Reading substitutions in a minibinder against a Flavicella YhcH/YjgK/YiaL family protein

The target, a YhcH/YjgK/YiaL family protein from Flavicella, has this sequence: MILDKIDNQHLYSNCHPRFKKAFDYINQTDLSEAKLGKHSIDGDEVFGILMEYNTLKEVICKSESHKKYIDIQYMVAGEENVGMTTLVNQKPTTPYNETEDFTFYTLEPLPKLKLKTGYFAIFFPDDIHQTMIQVDYPKKLRKFVIKVLKDEL

The starting binder, a helical protein of 93 residues, has this one: GEEEEEEYEEMIEELVELVADYLSEEQKEAIEELVERFPPEDALFAIIAVIKQALFPNVSQESIVEAIAELPDPEEKKEYYRKIKEKIEAKLQ

The two are predicted to dock like this:
Amino acid sequence: MILDKIDNQHLYSNCHPRFKKAFDYINQTDLSEAKLGKHSIDGDEVFGILMEYNTLKEVICKSESHKKYIDIQYMVAGEENVGMTTLVNQKPTTPYNETEDFTFYTLEPLPKLKLKTGYFAIFFPDDIHQTMIQVDYPKKLRKFVIKVLKDEL
Amino acid sequence: GEEEEEEYEEMIEELVELVADYLSEEQKEAIEELVERFPPEDALFAIIAVIKQALFPNVSQESIVEAIAELPDPEEKKEYYRKIKEKIEAKLQ
């Protein structure tokens, strides 16, 4: 897992061949004013989802992992807590959903980090993550989630 | 306006009444807090995300949020509500 301010994006641009396109899109797009929903960046290899939602109590937020895509989650406005652990041998609550690219887990409480305005997180396939968690109470936020195809084919 | 807010308030009441017996205490508390803190339209769609994930365990909250985000027209959002209510009614039958 990576969590850093957007000004440090250059430290991570070479971690994957498609990361530069993802960060360039964040730099070149006014995400505070952009249209909600899907943003095509490079077909199915790189795309973004601009969303707004209300944060919730941790206990009702799901923990998940992805196999096909790497997540770059950029906080445009607001904040949430993110629970995080490494996938080792945790048993899924549900089988991998190949259509939507997720697996769910029911876990003991995870360590939390705050994802706030101007920060991004990167979740690789071995990063079990629990997002949408309120910091103190429910608040609306605006977040851009970029899906980066893991395989270089 | 006030008329739109009342419409969304009625939609919340209808949906919560429909599903109340199927929610955990934590889910009920989350819904109450959403109603208390947000305008009715925002509360409704946040509540739909909570309820849908509670009743349909193979759906991520992010995918629900994404689906709603791709409906920019208020009438499309209201039609989404009607479709979800029908799916919930069918599941509870």

Binder helices 2 and 3 lie against the target's stretch from N54 to K62 and its segment from Y137 to K140. Binder helix 4 crosses target strand residues I49, M51 and Y53 and reaches target M132. All structures and outcomes here come from computation, not from measurement. Each candidate is made from the running best, initially the starting binder, and compared with it. Substitutions always refer to the binder.

We begin with R37L + N58L. R37, in helix 2, rests against target Y137 and P138, while loop residue N58 only grazes target T94, N97, F102 and F104. With this pair, predicted binding gets worse. L58 settles against target T94, but L37 keeps only target P138, perhaps because leucine lacks arginine's reach.

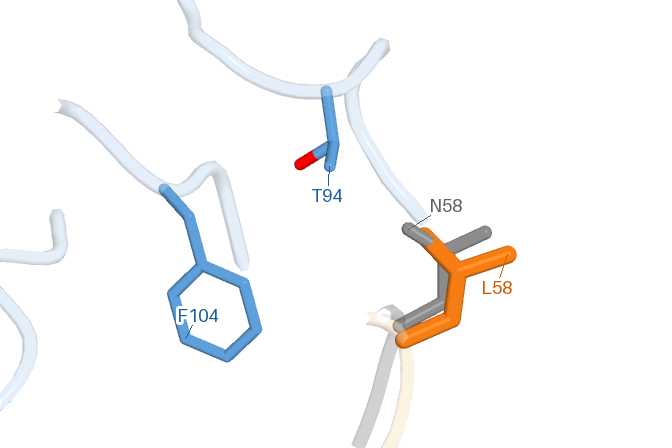
N58L is shown with target T94 and F104, with the old side chain in gray, the new one in orange and target residues in blue. Dashes in these pictures mark polar contacts in a single prediction; the text follows the consensus of the predictions, so the two can differ.

E29V + Q61N alters a salt bridge from helix 2 to target K57 and a contact from helix 4 to target M132. The pair is expected to weaken the complex greatly. Both new residues touch the same partners, but valine cannot pair with a charge, and binder V50 leaves target L56. Binder E33 takes over the bridge to target K57, apparently without making up for the changes.

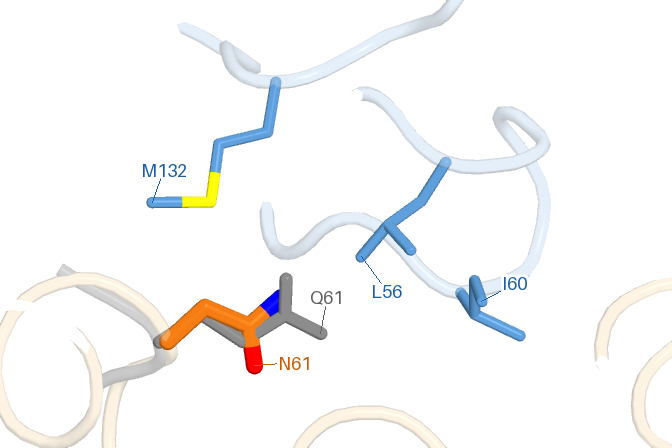
Q61N is shown with target L56, I60 and M132.

In R37W + S60L, R37 again starts against target Y137 and P138, and loop residue S60 brushes target F102 and F104. Should the binder carry both substitutions, its predicted affinity falls. W37 keeps both partners and L60 meets the phenylalanines, yet binder P57 loses its backbone hydrogen bond to target K62. Added bulk may displace the loop.

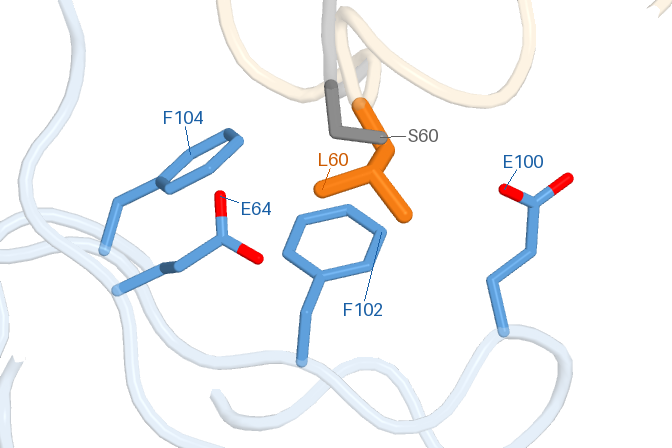
S60L is shown with target E64, E100, F102 and F104.

R37E + A46H reverses the charge beside target Y137 and P138 and enlarges a helix 3 alanine that touches target N54. The modelled interaction is far weaker than that of the running best. H46 reaches target Y53 and hydrogen-bonds to the backbone of target N54, but E37 finds no lasting partner. Binder V50 and P57 also lose their holds on target L56 and K62, so the histidine may be wedging the surfaces apart.

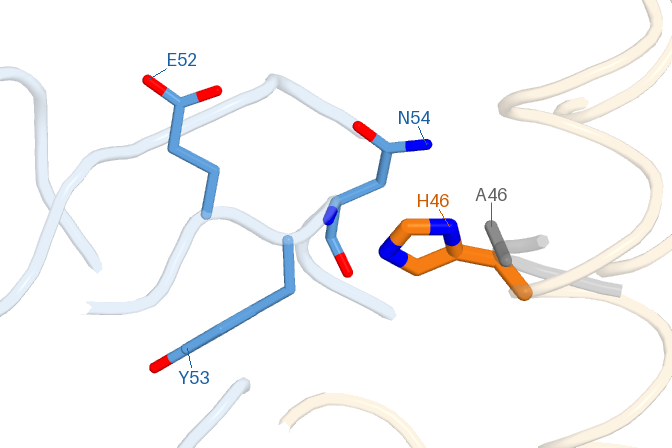
A46H is shown with target E52, Y53 and N54.

P57V + Q61I replaces the loop proline whose backbone bonds to target K62, along with the glutamine against target M132. This variant's affinity is estimated to be lower than that of the running best. I61 stays on target M132, while V57 touches target T94 and no longer makes the bond. Proline's rigidity may help position this loop.

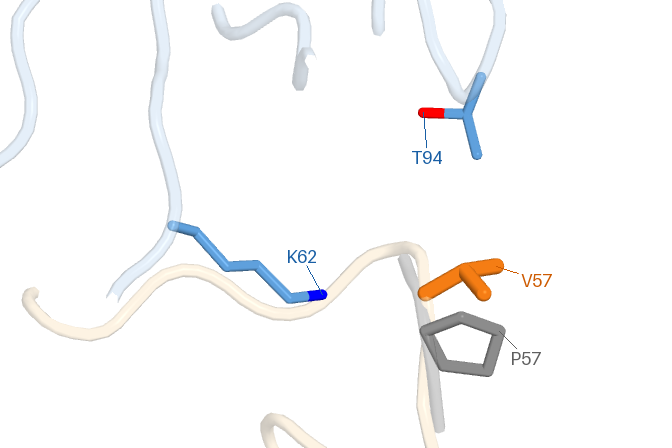
P57V is shown with target K62 and T94.

R37E + F38Y changes neighbors: R37 lies on target Y137 and P138, and loop residue F38 on target N54, P138 and K139. This candidate is predicted to bind more loosely. Y38 keeps its partners and adds hydrogen bonds to the target backbone from P138 to K140, but E37 again disengages. That loss may outweigh the new bonds, though the two effects cannot be separated.

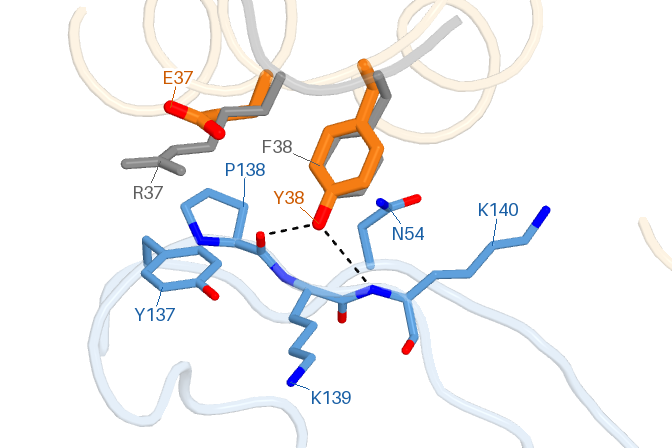
F38Y and R37E are shown with target N54, Y137, P138, K139 and K140.

Next is L34D + E62L. L34, in helix 2, sits on target N54 and L56. E62, in helix 4, forms a salt bridge with target K143 but lies near the like charges of target E64 and D71. Here predicted binding gets much worse. D34 merely skims target P138, L62 trades the bridge for contact with target M51, and binder V50 leaves target L56. A short, charged side chain is probably a poor replacement for leucine on this nonpolar patch.

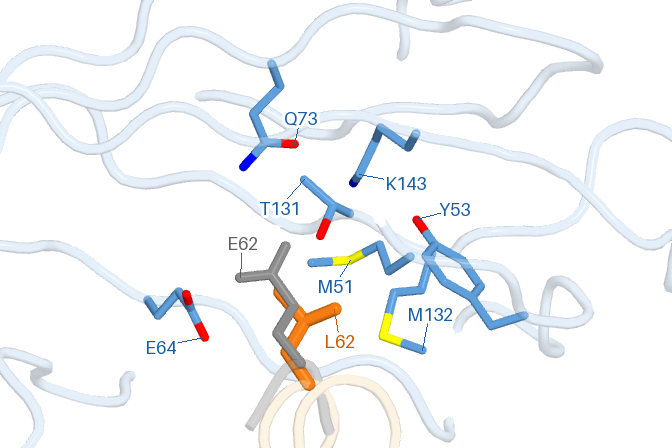
E62L is shown with target M51, Y53, E64, Q73, T131, M132 and K143.

A30H enlarges a helix 2 alanine that hardly reaches target I60. It is expected to weaken the complex sharply. H30 contacts target L56, K57 and I60 and bonds to the backbone of target K57. However, binder E29 loses its salt bridge, and binder L34 shifts from target N54 and L56 to P138. The rigid ring seems to fit only at its neighbors' expense.

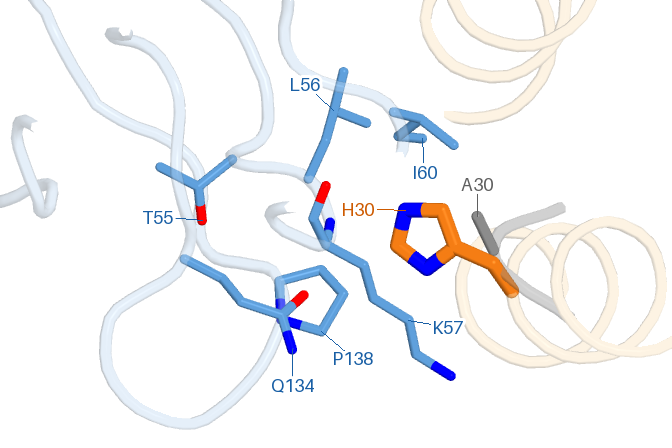
A30H is shown with target T55, L56, K57, I60, Q134 and P138.

A30M changes the same alanine at the edge of target I60. With methionine there, predicted affinity rises. M30 nestles among target L56, K57, I60 and P138. Binder L34 gives up target N54 but stays on L56, and the E29 salt bridge survives. A flexible nonpolar chain can probably follow a space that a ring cannot. A30M is carried forward.

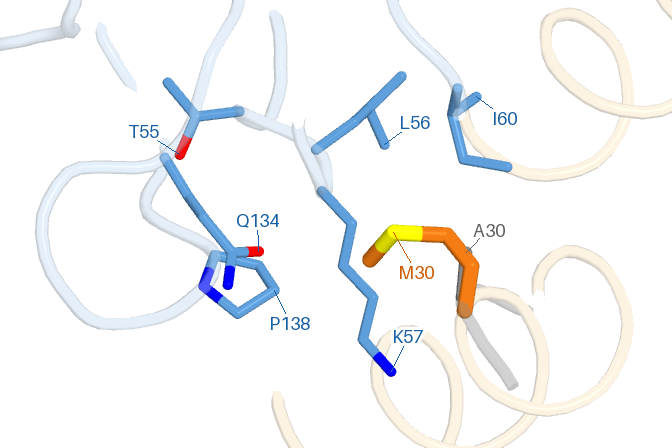
A30M is shown with target T55, L56, K57, I60, Q134 and P138.

M30P + E33D replaces that methionine, with its contacts to target L56, K57, I60 and P138, and shortens a helix 2 glutamate lying on target P138. The computed interaction is weaker than that of the running best. D33 keeps its partner, but P30 touches only target I60, and binder P57 loses its bond to target K62. Proline likely underfills the space and may distort the helix.

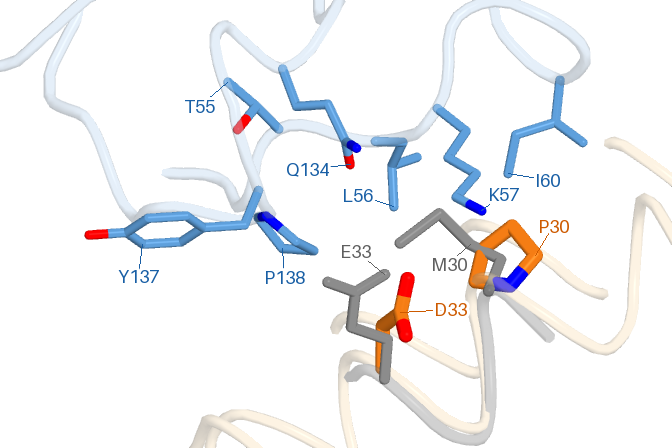
M30P and E33D are shown with target T55, L56, K57, I60, Q134, Y137 and P138.

In Q27E + Q53G, Q27 of helix 2 now leans on target I60, and Q53 of helix 3 on target K62. Estimated affinity is higher than that of the running best. E27 makes only light contact with target I60, but the backbones of binder G53, F56 and V59 all hydrogen-bond to target K62, and binder Q61 bonds to the backbone of target I60. Removing the side chain at 53 plausibly lets the lysine approach the loop, although glycine is not tested alone. Both substitutions are kept.

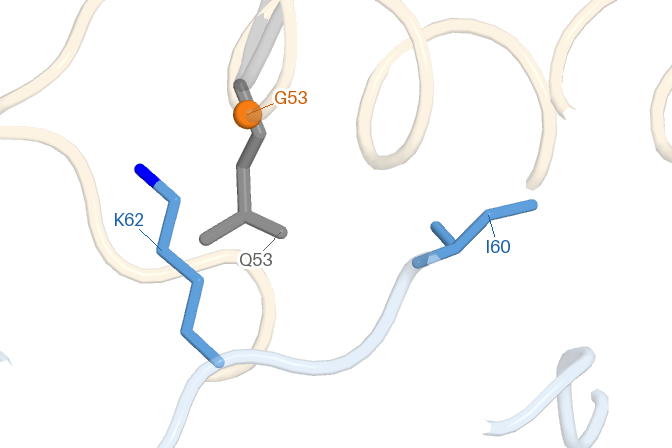
Q53G is shown with target I60 and K62.

Q61P + E62Q alters the start of helix 4. Q61 touches target M132 and bonds to the backbone of target I60 and K62, while E62 pairs with target K143 close to the like charge of target E64. The candidate is predicted to bind more tightly. P61 lies against target L56 and M132, and Q62 hydrogen-bonds to target T131 and touches M132. Proline often suits a helix's first turn, and glutamine may relieve repulsion while staying polar. The pair joins the running best, with the credit undivided.

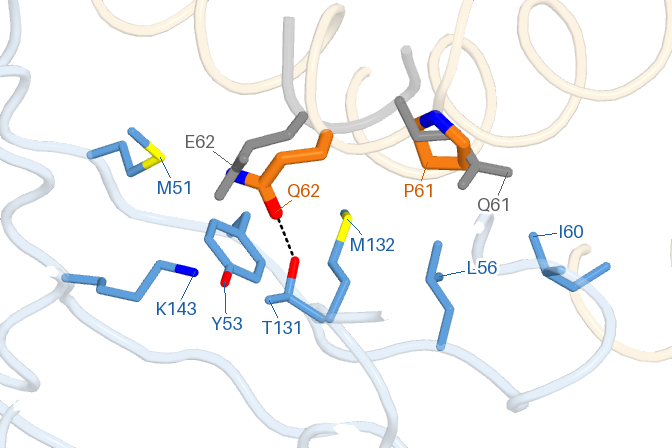
E62Q and Q61P are shown with target M51, Y53, L56, I60, T131, M132 and K143.

In N58A + S63K, N58 skims target T94, F102 and F104, and S63 of helix 4 has no regular partner. Predicted binding stays about where it was. A58 remains marginal, while K63 touches target F102 and gains a salt bridge and a hydrogen bond with target E100. Such bonds may be worth little where water competes for them. The running best is unchanged.

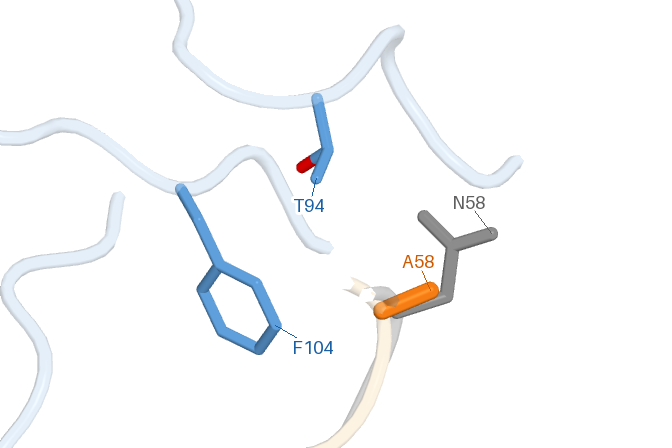
N58A is shown with target T94 and F104.

Y22N + E26D changes a helix 1 tyrosine with no lasting target contact and a helix 2 glutamate against target V59. The pair is expected to leave the complex essentially as strong as before. N22 stays clear and D26 still meets target V59, so little seems to change at the interface. Neither is adopted.

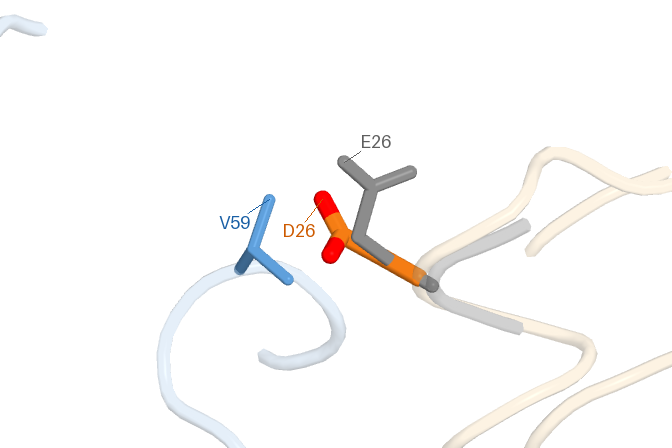
E26D is shown with target V59.

In F38Y + A69L, F38 lies on target N54, P138 and K139, while A69 of helix 4 touches target M51 and shares a backbone hydrogen bond with target G37. With both substitutions, predicted affinity falls steeply. Y38 again bonds to the target backbone, at P138 and K139. L69 meets target L36 and M51 but loses the bond to G37, and binder L34 and V65 leave target L56 and M132. Leucine may prop the helix away, though tyrosine could share the blame.

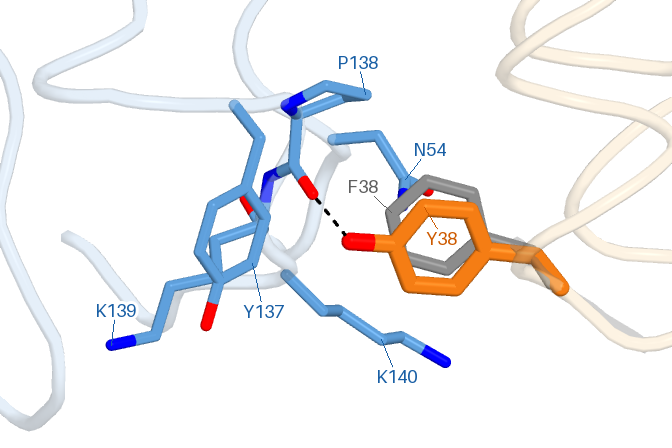
F38Y is shown with target N54, Y137, P138, K139 and K140.

M30Y puts an aromatic ring where methionine meets target L56, K57, I60 and P138. The modelled interaction is far weaker than that of the running best. Y30 engages only target K57, including a bond to its backbone, and binder E26, E29 and E33 lose their holds on target V59, K57 and P138. Like histidine, tyrosine appears too rigid and broad for this space.

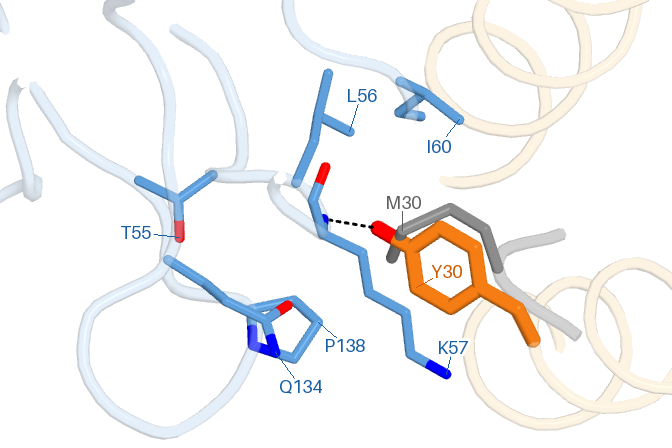
M30Y is shown with target T55, L56, K57, I60, Q134 and P138.

The best design overall carries Q27E + A30M + Q53G + Q61P + E62Q. It is predicted to bind far better than the starting binder, and its interface is modelled with confidence. Its sequence is: GEEEEEEYEEMIEELVELVADYLSEEEKEMIEELVERFPPEDALFAIIAVIKGALFPNVSPQSIVEAIAELPDPEEKKEYYRKIKEKIEAKLQ

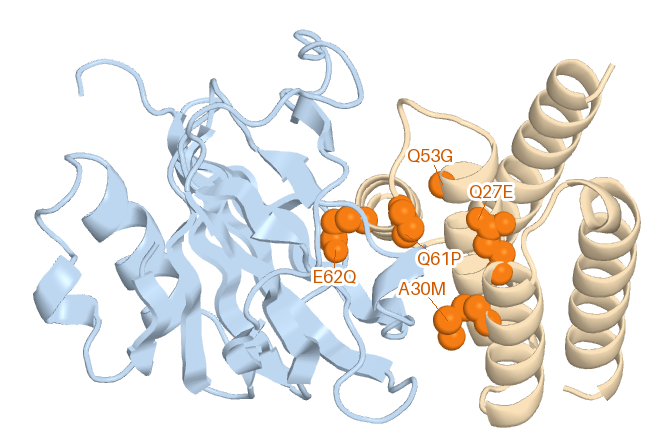
The whole final complex is shown with the target in pale blue, the binder in pale orange and side chains that differ from the start as orange spheres.

The predictions favor nonpolar packing around target L56 and I60, supplied by binder M30, L34, V50 and P61. Position 30 gives the clearest evidence because it is varied alone: flexible methionine helps, while the rings of histidine and tyrosine hurt badly. Other preferences rest on paired substitutions and are less certain. They include glycine at binder position 53, with the following loop offering its backbone to target K62, and proline followed by neutral, polar glutamine at binder positions 61 and 62, beside target T131 and M132.

Around that core, the predictions favor keeping binder E29 paired with target K57, R37 and F38 against target P138 and its neighbors, and proline at binder position 57. Binder D42 bridges to target K140 and V65 covers target Y53 and M132, though neither is varied. The models suggest avoiding bulk at binder positions 46 and 69, acidic residues at 34 and 37, and any new hydrogen bond that comes at the cost of established packing.